The starting design was a helical minibinder of 90 residues, modelled against a four-helix bundle copper-binding protein from Pseudomonadota. Every structure and effect described here was predicted, and none was measured.

Target sequence: MPGVRQTAALQGCIVDCLECYSLCKQEAMNRCLEAGGPHVRPDHFRLMDDCAGICRTAADFMLSSSSFYPKVCAVCAEICDACAQSCEDIGGMDDCARACRGCAQSCRRLELPPSRGQRFG

Starting binder: SEKERLKRIVSNAKENGGYEMLKILALKAPSDYALLFALVAVYKAHVKRLKKKLKKAGGKDKEIKRKLKQAKKNYKESKKTLKEYEKENQ

Predicted starting complex, target first:
């Protein structure tokens, strides 16, 4: 039976994912397109959409209690870290970078635990 | 061809949803080329939209002028970037 601490971590991750999804989508559709230049470089712009999409998907899997949500969270954490790094590299996207970093940390708390004989990471 | 298909997709998006649909097309582009192609249309439409707004504001709104200048720069850059991409991949 999951403990109260695990339930709180799950709920917090859902919230973080939904906030990250919302911010990445808003920034991509509005601020990035208006700024142009590095903000619409394919490697950054498509990563923003990837991040928004995986965060929404991770939230859906957690909300539905899918047995696959730890694997989805693991992928979500990787993409959020990449998106945060991209935001940091171009500058002027501090809120988005912080949301992505926070979401990645929340997701890592929920990814699959290591099994005997496996190394983490 | 891929270019001719993208022209039809952009034309349909513009016809059915204008500037807002073109932005969605860019966001959901399935490849770098599709994104670069769509951005030309996005910025062309953005320039037109801002020119109309400026005319309705009597031609003197400083904030609209600033946005229009940036949009024209973005449009010019998007055309250059697309041409460079096509040269490298043709």
């Amino acid at each position: 039976m999951p403990g109260v601490r695990q339930t709180a971590a799950l709920q917090g991750c859902i919230v973080d994912c939904l906030e990250c999804y919302s911010l990445c989508k808003q920034e991509a559709m509005n601020r990035c397109l208006e700024a142009g230049g590095p903000h619409v470089r394919p490697d950054h712009f498509r990563l923003m959409d990837d991040c928004a999409g995986i965060c929404r998907t991770a939230a859906d899997f957690m909300l539905s209690s899918s047995s696959f949500y730890p694997k989805v969270c693991a992928v979500c954490a990787e993409i959020c870290d990449a998106c945060a790094q991209s935001c940091e590299d171009i500058g002027g996207m501090d809120d988005c970078a912080r949301a992505c970093r926070g979401c990645a940390q929340s997701c890592r708390r929920l990814e699959l635990p290591p099994s005997r004989g496996q190394r983490f990471g | 061809s891929e270019k001719e298909r993208l022209k039809r997709i952009v034309s349909n998006a513009k016809e059915n949803g204008g500037y807002e649909m073109l932005k969605i097309l860019a966001l959901k582009a399935p490849s770098d080329y599709a994104l670069l192609f769509a951005l030309v249309a996005v910025y062309k439409a953005h320039v037109k939209r801002l020119k109309k707004k400026l005319k309705k504001a009597g031609g003197k709104d400083k904030e609209i002028k600033r946005k229009l200048k940036q949009a024209k720069k973005n449009y010019k850059e998007s055309k250059k970037t697309l041409k460079e991409y096509e040269k490298e991949n043709q």

From the binder's second helix, L27 nestled among target K25, M29, F45 and D49. Binder K23 lay across target M29 and L33, hydrogen bonding to the M29 backbone, while binder K28 formed a salt bridge with target D49. In the following loop, the backbone of P30 hydrogen bonded to target R46.

On the third helix, D32, L35 and L36 gathered around target P42, with D32 also pairing with target R46. Binder L39 touched target V40, and binder Y43 rested on target L33 and hydrogen bonded to its backbone. From the fourth helix, Q70 and N74 hydrogen bonded to the target backbone at A35 and E34, respectively. This was the first working design, and all swaps below were made in the binder.

The variant with L27V and L35I showed poorer predicted binding. It could not be placed reliably on the target, so its contacts were unknown. Both leucines had touched target F45. Valine and isoleucine are also hydrophobic, but they branch next to the backbone and may have fitted that surface less well.

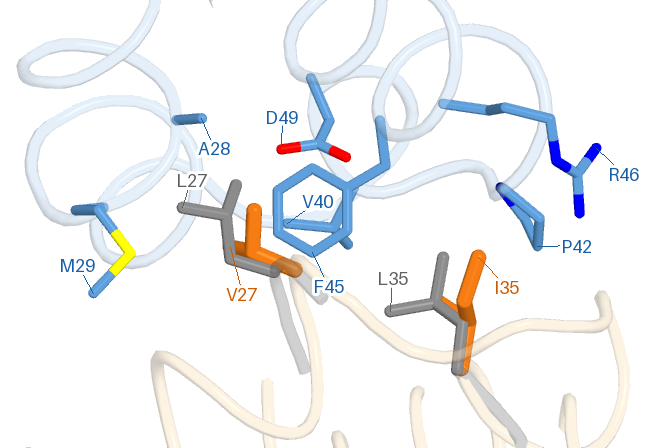
L27V and L35I near target A28, M29, V40, P42, F45, R46 and D49, with old side chains gray, new ones orange and target residues blue. Throughout, dashed lines are the polar contacts of just the one model drawn; a bond that most other predictions lack is treated as absent in the text.

The binder was next changed by K28E, D32T and Y43S, and a large predicted impairment followed. No dependable pose emerged. The swaps reversed the charge facing target D49, removed the charge facing R46 and took away the ring on L33. Any of these could have contributed.

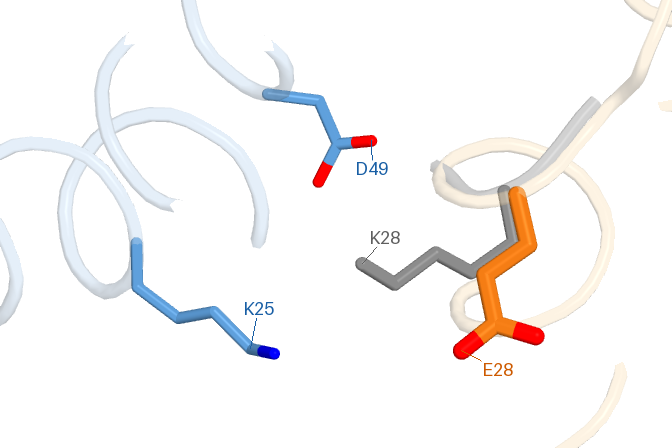
K28E beside target K25 and D49, with the variant laid onto the earlier design's pose.

There was reason to expect that K23F with K28D made binding much weaker. The model found no convincing arrangement. Phenylalanine cannot make lysine's hydrogen bond to the target M29 backbone, and aspartate would probably repel target D49, though the two effects could not be separated.

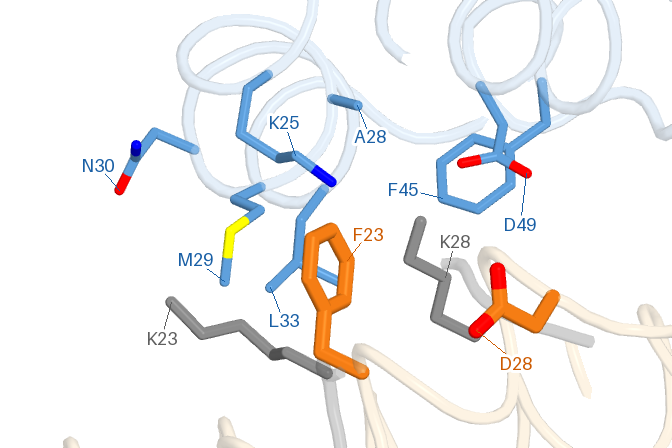
K23F and K28D with target K25, A28, M29, N30, L33, F45 and D49.

The L27I, Y43R and H46Y variant showed poorer modelled binding. The binder sat differently, and none of the new side chains kept a stable contact. Binder H46 had only grazed target E34, so losing the packing of binder L27 and Y43 seemed the likelier cause.

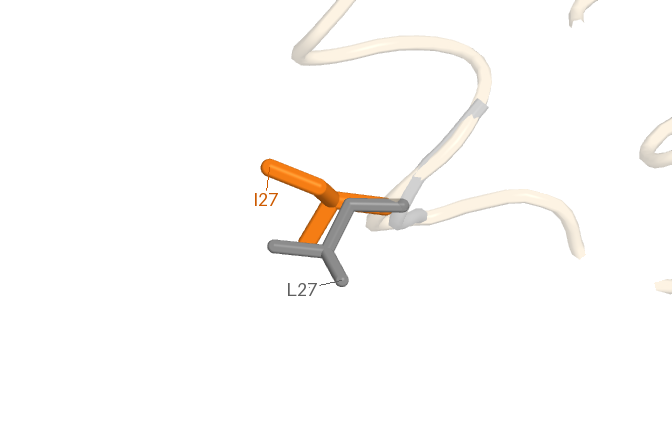
L27I, with the old binder laid onto the new pose and no target residue close enough to draw.

The single swap D32L brought a predicted impairment. The binder's position became uncertain. Leucine could in principle still lean on target P42, but it could not pair with target R46, which suggested that the aspartate's charge mattered.

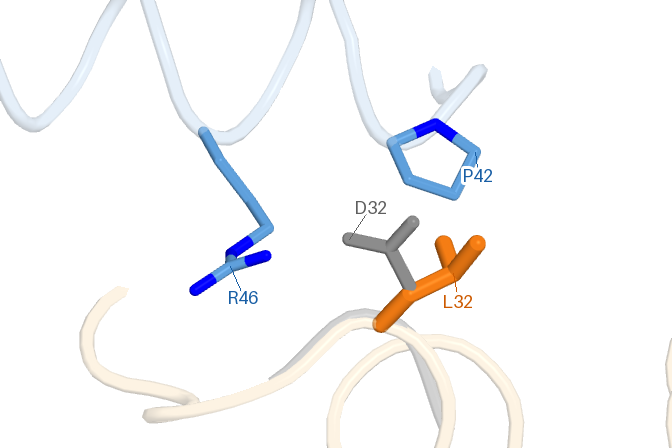
D32L beside target P42 and R46, with the variant laid onto the earlier design's pose.

A34D was expected to make binding neither stronger nor weaker. Although this position lay on the third helix next to binder L35, neither alanine nor aspartate engaged the target consistently. The swap was not kept.

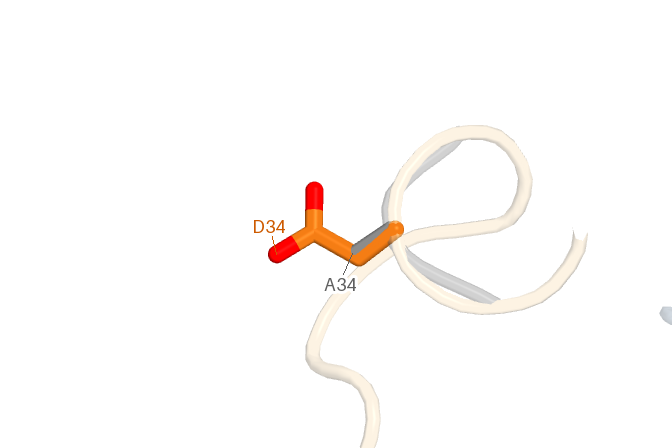
A34D, with no target residue close enough to draw.

The Y43F variant showed essentially unchanged predicted binding. Removing the hydroxyl cost the hydrogen bond to the target L33 backbone, while the ring stayed against L33 and also reached V40. Either the bond was worth little or the added packing made up for it. The working design kept its tyrosine.

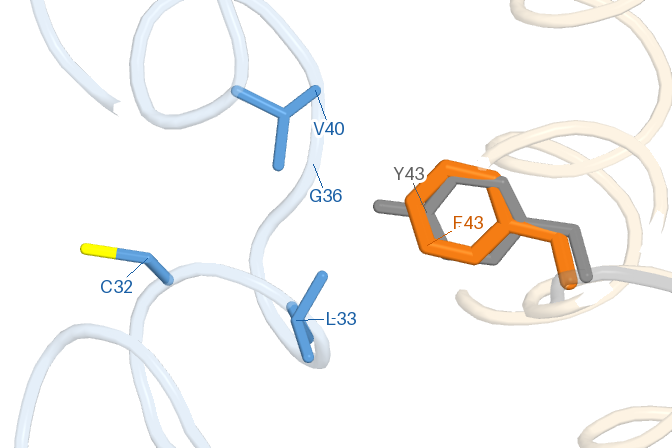
Y43F with target C32, L33, G36 and V40.

When the binder was changed by K28Y, computed binding suffered. No trustworthy pose remained. Lysine had paired with target D49 despite the like charge of target K25 nearby, and neutral tyrosine could not. The earlier variants with acids here were also consistent with a useful salt bridge.

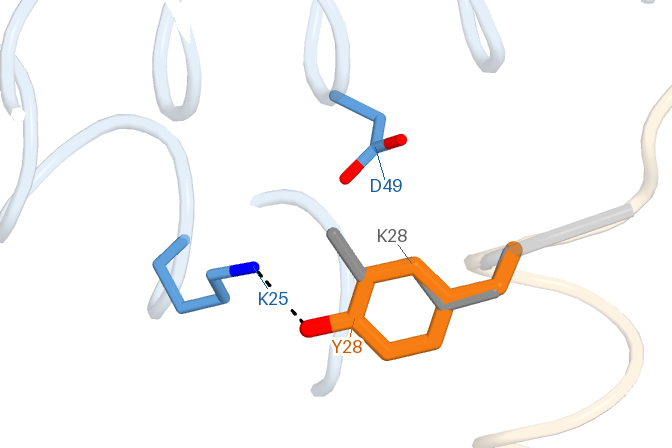
K28Y beside target K25 and D49.

There was reason to expect that N89H left binding about where it was. At the end of the fourth helix, neither side chain made lasting contact with the target, and the swap was set aside.

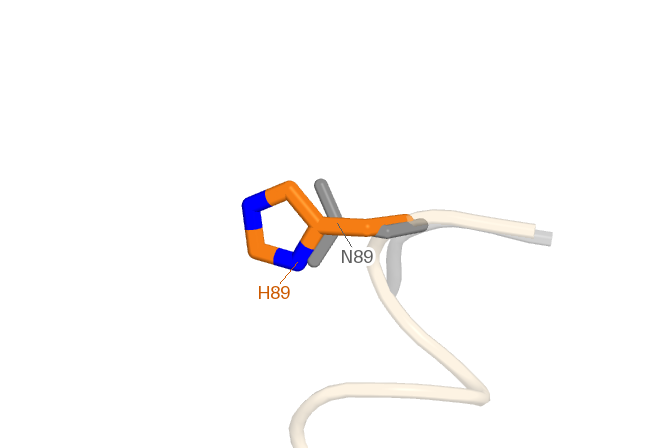
N89H, with no target residue near enough to show.

The K23Q variant showed poorer predicted binding. Its placement was unresolved. Glutamine can donate a hydrogen bond, but it is shorter than lysine and uncharged, and perhaps could not both cover target M29 and L33 and reach the M29 backbone. The starting sequence remained the working design.

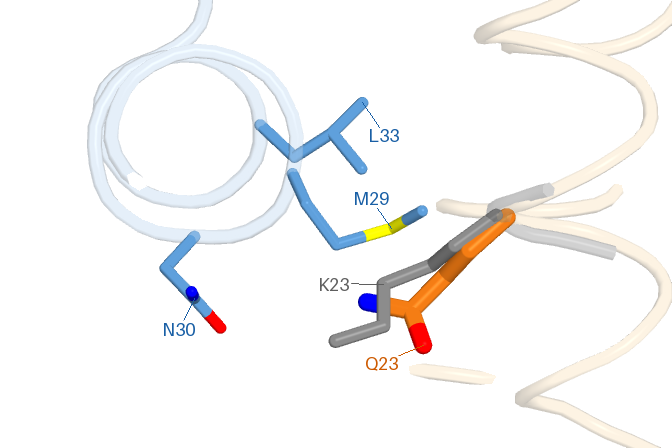
K23Q with target M29, N30 and L33.

The binder was then changed by I24E and L39F, and a large predicted enhancement followed. Where leucine had reached only target V40, the larger phenylalanine spanned the hydrophobic patch of L33, V40 and F45. On the second helix, E24 settled against target M29, which isoleucine had merely brushed.

Some contacts were given up: binder K28 and L35 stopped packing against target D49 and R46, respectively, and binder P30 lost its hydrogen bond. Fuller coverage of the patch plausibly outweighed these losses, although neither swap was tested alone. Both entered the working design.

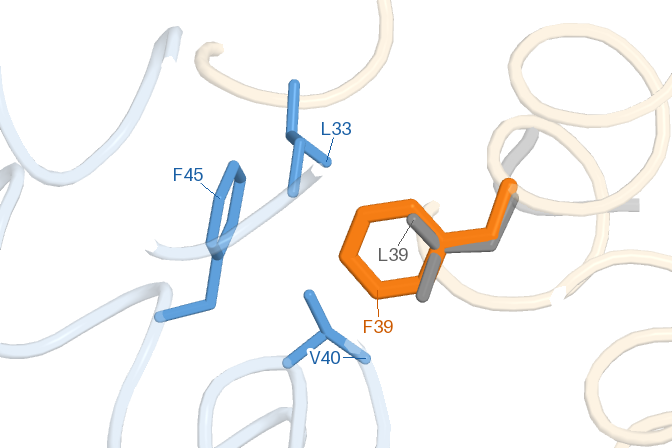
L39F with target L33, V40 and F45.

L35M was expected to make binding stronger. Methionine kept leucine's contacts with target P42 and F45 and extended to R46, probably because its long, flexible chain could lie along the arginine. Binder K28 also regained its packing against target D49. The swap was carried forward.

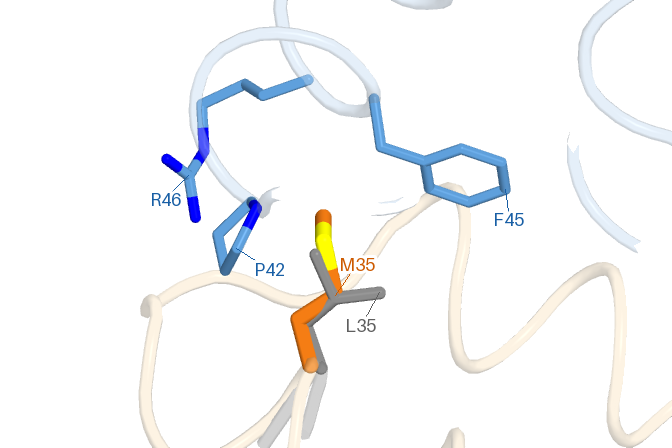
L35M with target P42, F45 and R46.

The L27H, F39I and Y43A variant showed far poorer predicted binding. Binder I39 touched only target V40, and binder A43 no longer held target L33. Histidine stayed in the old leucine site and hydrogen bonded to the target backbone at F45 and D49. Binder K23, V42 and H46 gained contacts too, but these apparently could not replace the lost hydrophobic packing.

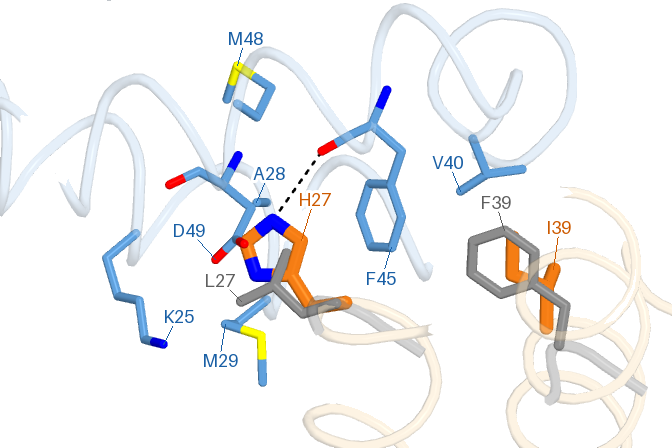
L27H and F39I with target K25, A28, M29, V40, F45, M48 and D49.

Changing the working design by K23R, E24K and K28R led to a severe computed impairment. Binder R23 preserved lysine's contacts. In the working design, E24 had come to form a salt bridge with target K25; lysine lost it, brought a like charge and scarcely reached target M29. Binder R28 lost hold of target D49, so positive charge alone seemed insufficient there. The broken salt bridges were the likeliest explanation.

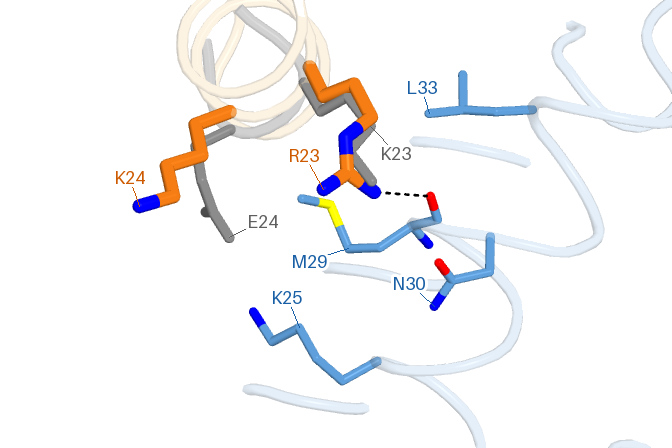
K23R and E24K with target K25, M29, N30 and L33.

There was reason to expect that M35I, L36H and F39L made binding weaker. Binder H36 still touched target P42, but I35 lost target F45 and R46, and L39 lost target L33 and F45. New contacts from binder K23 to target N30 and binder L27 to target A28 apparently did not offset this retreat from the hydrophobic patch. The working design stood.

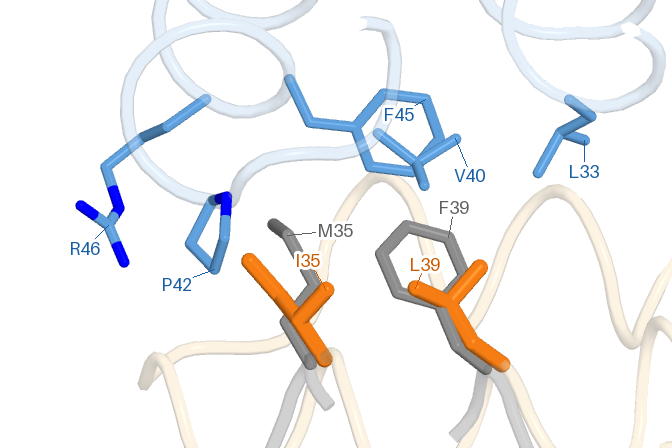
M35I and F39L with target L33, V40, P42, F45 and R46.

The N12D, Y43F and V47I variant showed better predicted binding. Binder F43 again traded its hydrogen bond for packing across target L33 and V40. Binder V42 now touched target L33, and binder N74 added a hydrogen bond to that residue's backbone. Binder positions 12 and 47 had no persistent target contact before or after. Since Y43F alone had been neutral in the starting design, the gain might have depended on the neighbouring F39 or on indirect effects of the other swaps; the contacts did not settle this. All three were kept.

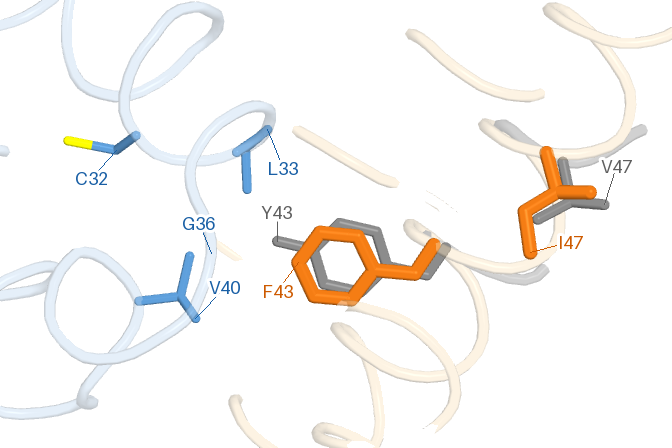
Y43F and V47I with target C32, L33, G36 and V40.

That variant was the best design overall, carrying N12D, I24E, L35M, L39F, Y43F and V47I. Its interface was modelled with confidence, and it was predicted to bind far better than the start.

Final binder: SEKERLKRIVSDAKENGGYEMLKELALKAPSDYAMLFAFVAVFKAHIKRLKKKLKKAGGKDKEIKRKLKQAKKNYKESKKTLKEYEKENQ

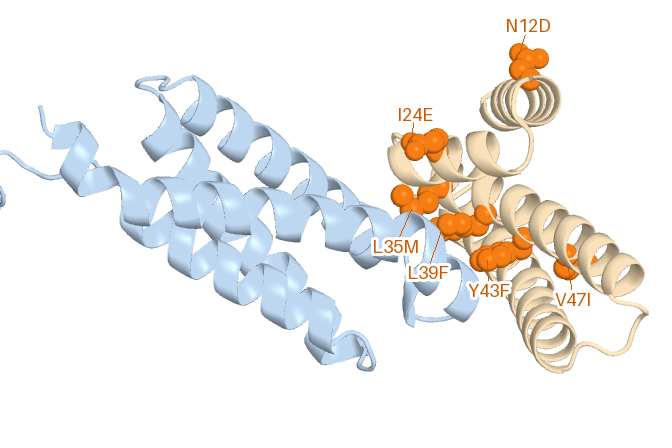
The whole final complex, with the target pale blue, the binder pale orange and side chains that differ from the start as orange spheres.

For this target, the predictions favored broad hydrophobic coverage of M29, L33, V40, P42 and F45. The binder supplied it best with leucine at 27, methionine at 35, phenylalanine at 39 and an aromatic ring at 43, whose hydroxyl appeared dispensable. Binder M35 held target P42 and F45, although its reach to R46 did not persist in the final model.

Around that core, the predictions favored binder K23 bonded to the target M29 backbone, along with complementary charges: binder E24, K28 and D32 opposite target K25, D49 and R46, respectively. They disfavored variants that removed or reversed those charges, or that put smaller, polar or beta-branched side chains in the core, though many such swaps were tested only in combination.